Engineering an antibody Fv against the rice TFIID subunit 1 bromodomain

The target is the bromodomain of transcription initiation factor TFIID subunit 1 from Oryza sativa subsp. japonica.

Target sequence: KRHRGGEVELSNILEKIVDHLRTMSCSFLFRKPVTKKEAPDYFDIIERPMDLGTIRDKVRKMEYKNREDFRHDVAQIALNAHTYNLNRHPHIPPLADELLELCDYLLEES

Starting heavy and light chains, each numbered sequentially: VH: EVQLVESGAEVKKPGSSVKVSCKASGDTFSDYAYSWVRQAPGQGLEWMGGIAPIFDVTNYAQKFQGRVTITADESTSTAYMELSSLRSEDTAVYYCARGPKLDYYNSNFFTGLGVWGQGTTVTVSS VL: QSALTQPASVSGSLGQSVTISCTGSSSRIDRMYGVSWYQQHPGKAPNLMIYDNKRSSGVSNRFSGSKSGNTASLTISGLQAEDEADYYCSSRNLLDQLVFGGGTKLTVL

All structures and binding changes described here are computational predictions, not experimental observations.

Under light R92N + L95F, the predicted affinity moves downward from that of the starting design, our first reference. In CDR-L3, light R92 forms a salt bridge with target E98, whereas the shorter, neutral asparagine finds no lasting partner. Light L95 rests against target Y105, and phenylalanine extends that contact to target H20 and L102. The extra packing probably fails to repay the lost charge pair, although the two effects are not separated. Neither replacement is kept.

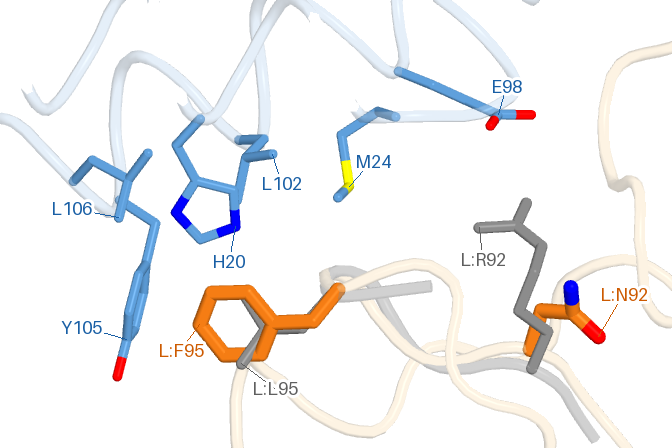
Light R92N + L95F near target H20, E98, L102 and Y105, with old side chains in gray, new ones in orange and target residues in blue. Here and below, any dashes link polar atoms that lie close in one sampled model; the text follows the consensus of the predictions, so the two can differ.

The light Y33F mutant's predicted grip on the target is about as tight as before. This CDR-L1 tyrosine lies against target E98, which phenylalanine only grazes. The hydroxyl seems to contribute little here, and the reference stays as it is.

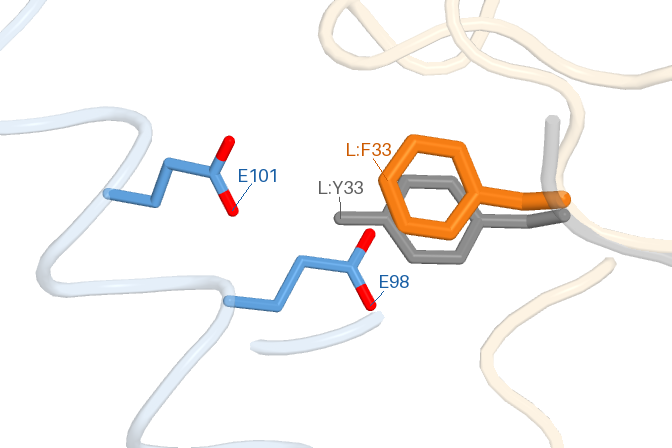
Light Y33F beside target E98 and E101.

Computed against the reference, heavy Y105H + light D96V is strongly negative for binding. Heavy Y105, in CDR-H3, normally covers the hydrophobic target residues L29 and I92. Light D96, in CDR-L3, touches target M24 and hydrogen bonds to target S25, including its backbone. The mutant cannot be placed reliably on the target, so its contacts are unknown. Valine's side chain cannot hydrogen bond, and histidine offers a smaller, more polar ring; either could contribute. Both are discarded.

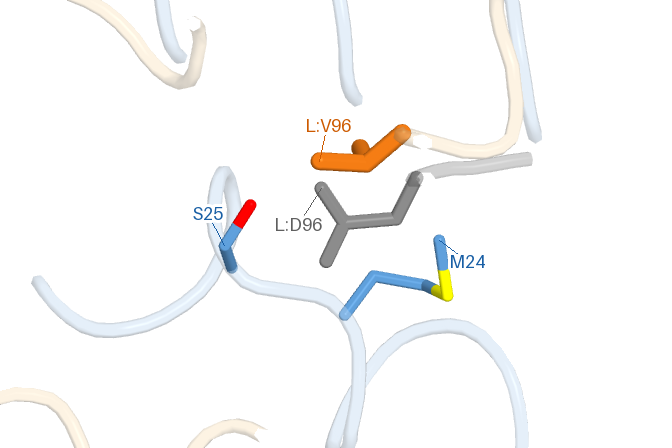
Light D96V with target M24 and S25.

Heavy F55Y + F109S is a predicted gain for binding. In CDR-H2, heavy Y55 preserves the phenylalanine's contact with target F28, adding packing against target S25 and a backbone hydrogen bond with target R31. In CDR-H3, heavy F109 merely leans on target S25, while serine hydrogen bonds to it. Polar groups plausibly suit the surroundings of this small polar residue, but the pair does not reveal each replacement's share. This mutant becomes the reference.

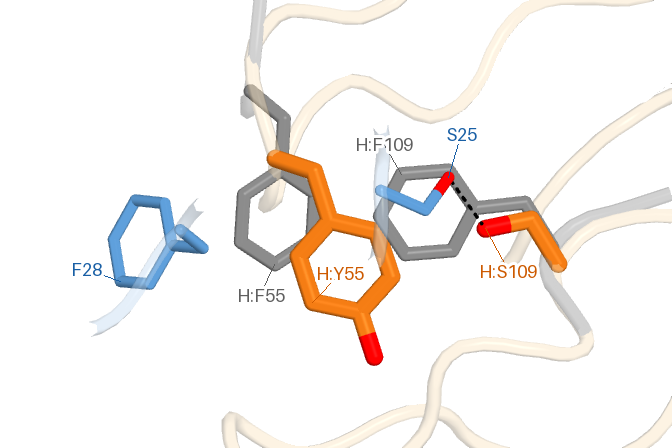
Heavy F55Y + F109S around target S25 and F28.

Against the target, light I29K + Y33F makes for a better binder in the prediction. In CDR-L1, light K29 lies against target Y105 as isoleucine did, something the long hydrocarbon stem of lysine allows. Light F33 still meets target E98 but gives up the hydrogen bond to target E101 that tyrosine makes in the current reference. Light L95 also picks up contact with target Y105. The earlier neutral result for light Y33F points toward the lysine, whose charge may suit this acidic helix, but that comparison used a different background. Both replacements enter the reference.

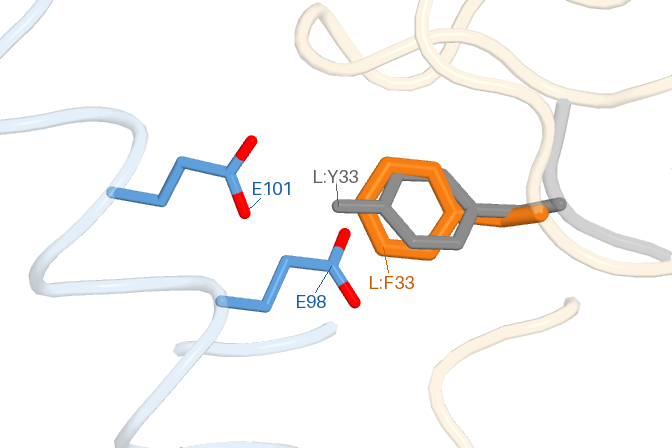
Light Y33F shown with target E98 and E101.

Upon heavy D56G + light R28E, the complex is expected to form far less readily. Heavy D56, in CDR-H2, only brushes target R31, and glycine loses even that. Light R28, in CDR-L1, lies along target D104 and Y105 and forms a salt bridge with target E108. Glutamate instead puts a negative charge beside that carboxylate, and light D96 also loses its bond to the target S25 backbone. Repulsion is a likely cause, though the glycine may contribute. The reference is retained.

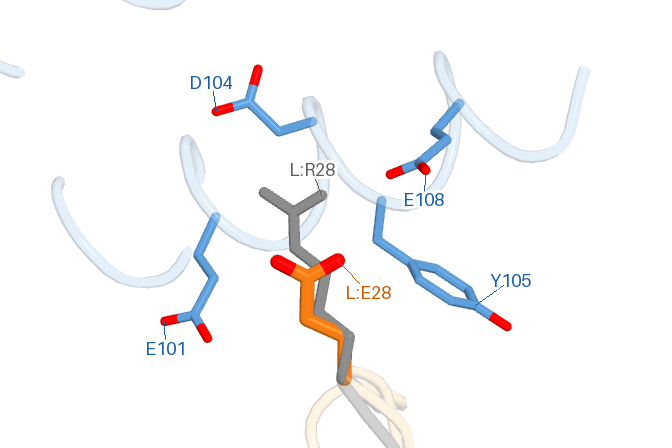
Light R28E among target E101, D104, Y105 and E108.

Under light R28H + D96A, the modelled affinity moves sharply downward. Light H28 touches and hydrogen bonds to target E101, in place of the arginine's contacts with target D104, Y105 and E108. Light A96 still meets target M24 but makes neither hydrogen bond to target S25. The new histidine contact apparently cannot compensate for losing polar anchors at two sites, and both replacements are dropped.

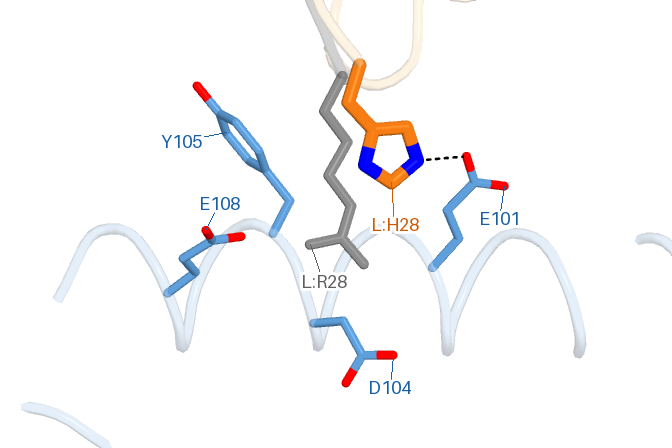
Light R28H with target E101, D104, Y105 and E108.

The heavy S107G mutant's computed grip is tighter than before. In CDR-H3, the serine sits against target S25 and C26 and hydrogen bonds to target E98, while glycine only skims target S25, C26 and L95. These diminished contacts do not explain the gain. Glycine may relieve crowding or allow a more favorable loop shape. It is carried into the reference.

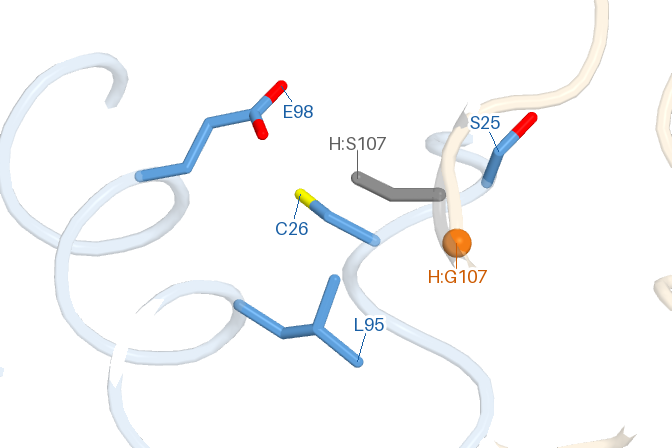
Heavy S107G near target S25, C26, L95 and E98.

For light L94G + D96Y, the computed outcome relative to the reference is strongly negative. Light L94, in CDR-L3, nestles against target E101, L102 and Y105, and glycine removes that side chain altogether. Tyrosine puts a bulky ring where light D96 touches target M24 and bonds to target S25. No dependable bound arrangement emerges, so lost packing and disrupted hydrogen bonds remain possible explanations only. The reference stands.

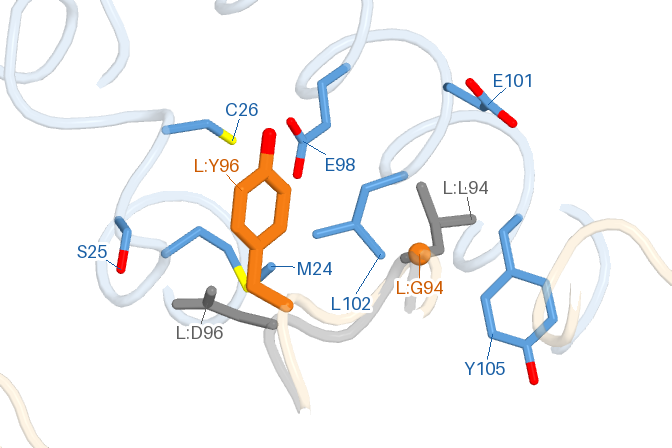
Light L94G + D96Y laid onto the reference's pose, near target M24, S25, E101, L102 and Y105.

Heavy F110Y + light R31H is a large predicted loss for binding. Heavy F110, in CDR-H3, scarcely reaches target S25, and tyrosine has no persistent contact. In CDR-L1, the salt bridge from light R31 to target E101 becomes a hydrogen bond from the mostly neutral histidine. Elsewhere, light R28 gains packing against target D104, but heavy S109 loses its bond to target S25. Both the missing charge and a disturbed heavy loop may matter. Neither replacement is adopted.

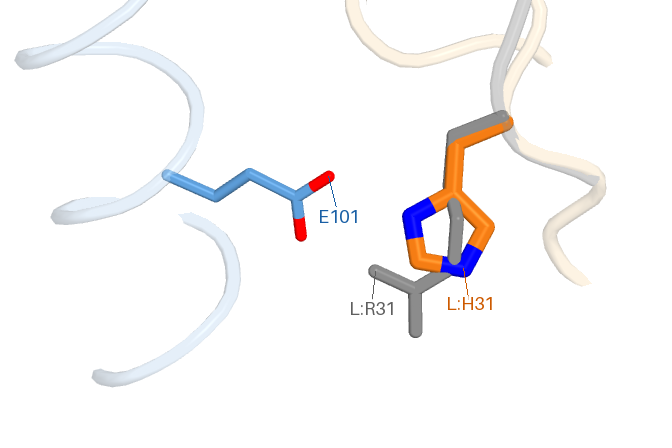
Light R31H beside target E101.

Heavy Y105S + S109F is predicted to make for a worse binder against the target. The heavy Y105 ring spans target L29, H89 and I92, whereas serine makes only glancing contact with target H91 and L95. Heavy F109 trades the hydrogen bond to target S25 for packing; light D96 also gains packing on that serine, and heavy Y55 loses it. Either the lost ring or the lost bond could be responsible, and the reference is unchanged.

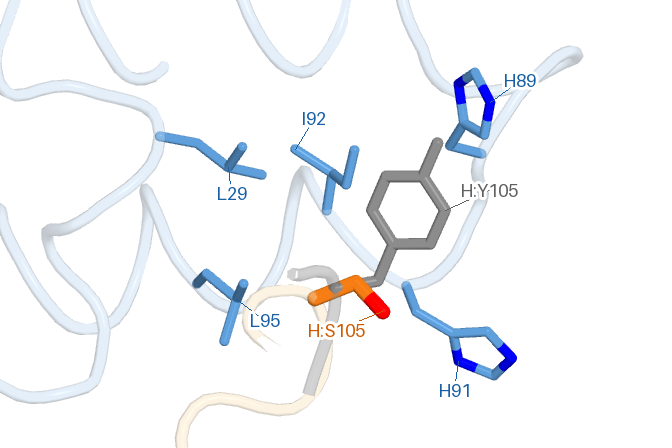
Heavy Y105S with target L29, H89, H91, I92 and L95.

With heavy S109F alone, the modelled complex forms less readily. The same changes recur around target S25: packing replaces the hydrogen bond, light D96 gains contact and heavy Y55 loses it. This reversal isolates a preference for serine, probably for its small size and hydroxyl. It could also account for the preceding loss, leaving the cost of heavy Y105S uncertain. The reference keeps heavy S109.

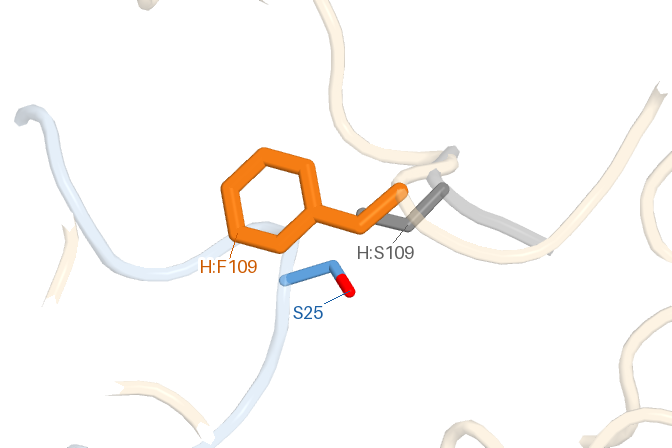
Heavy S109F beside target S25.

Under light R31K, the predicted affinity hardly moves. Lysine preserves the arginine's salt bridge with target E101 and also rests against that residue. Positive charge therefore seems to matter more than which side chain supplies it. Arginine remains in the reference.

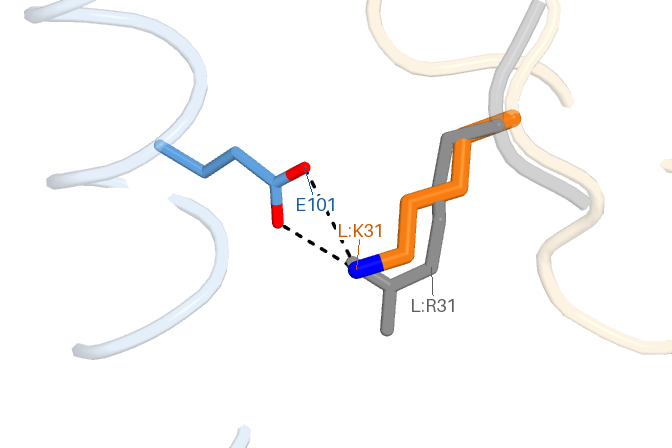
Light R31K beside target E101.

The light F33L mutant's predicted grip is far looser than before. Phenylalanine lies against target E98, which leucine hardly reaches, and light D96 loses its bond to the target S25 backbone. Since tyrosine and phenylalanine both serve here, a flat aromatic ring may be needed to meet the target and support the neighboring loop. Light F33 stays.

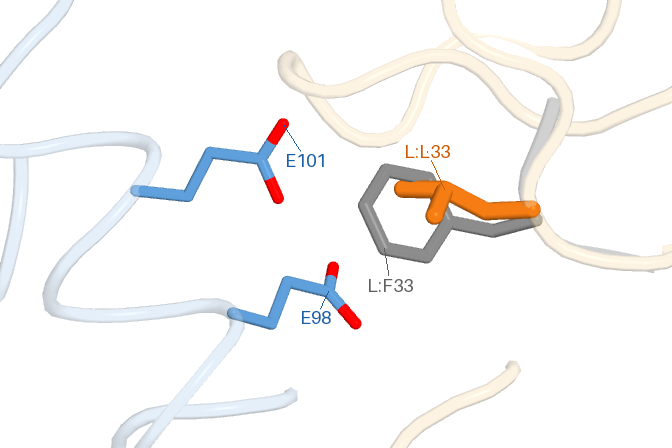
Light F33L near target E98 and E101.

The best design thus carries heavy F55Y + S107G + F109S and light I29K + Y33F. It is predicted to bind far better than the starting design, with a confidently modelled interface.

Final sequences: VH: EVQLVESGAEVKKPGSSVKVSCKASGDTFSDYAYSWVRQAPGQGLEWMGGIAPIYDVTNYAQKFQGRVTITADESTSTAYMELSSLRSEDTAVYYCARGPKLDYYNGNSFTGLGVWGQGTTVTVSS VL: QSALTQPASVSGSLGQSVTISCTGSSSRKDRMFGVSWYQQHPGKAPNLMIYDNKRSSGVSNRFSGSKSGNTASLTISGLQAEDEADYYCSSRNLLDQLVFGGGTKLTVL

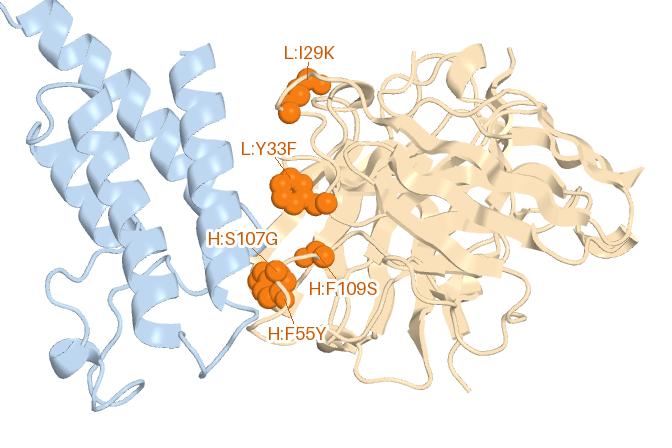
The whole final complex, with the target in pale blue, the binder in pale orange and side chains that differ from the start as orange spheres.

Along the target's acidic helix, the predictions favor positive side chains: light R92 facing target E98, arginine or lysine at light 31 facing target E101, and light R28 facing target D104 and E108. Packing accompanies these charges, with an aromatic ring at light 33 against target E98, and light K29, L94 and L95 around target Y105.

Near target S25, they favor small hydrogen-bonding residues, light D96 and heavy S109, together with glycine at heavy 107. Tyrosines cover the adjoining surface, with heavy Y55 and Y104 on target F28 and heavy Y105 on target L29, H89 and I92, although their individual contributions are untested.

The clearest replacements to avoid are leucine at light 33 and phenylalanine at heavy 109, each unfavorable by itself. From paired replacements, the predictions also argue against neutralizing or reversing the light chain's salt-bridging charges, stripping away the light L94 side chain, or giving up the aspartate at light 96.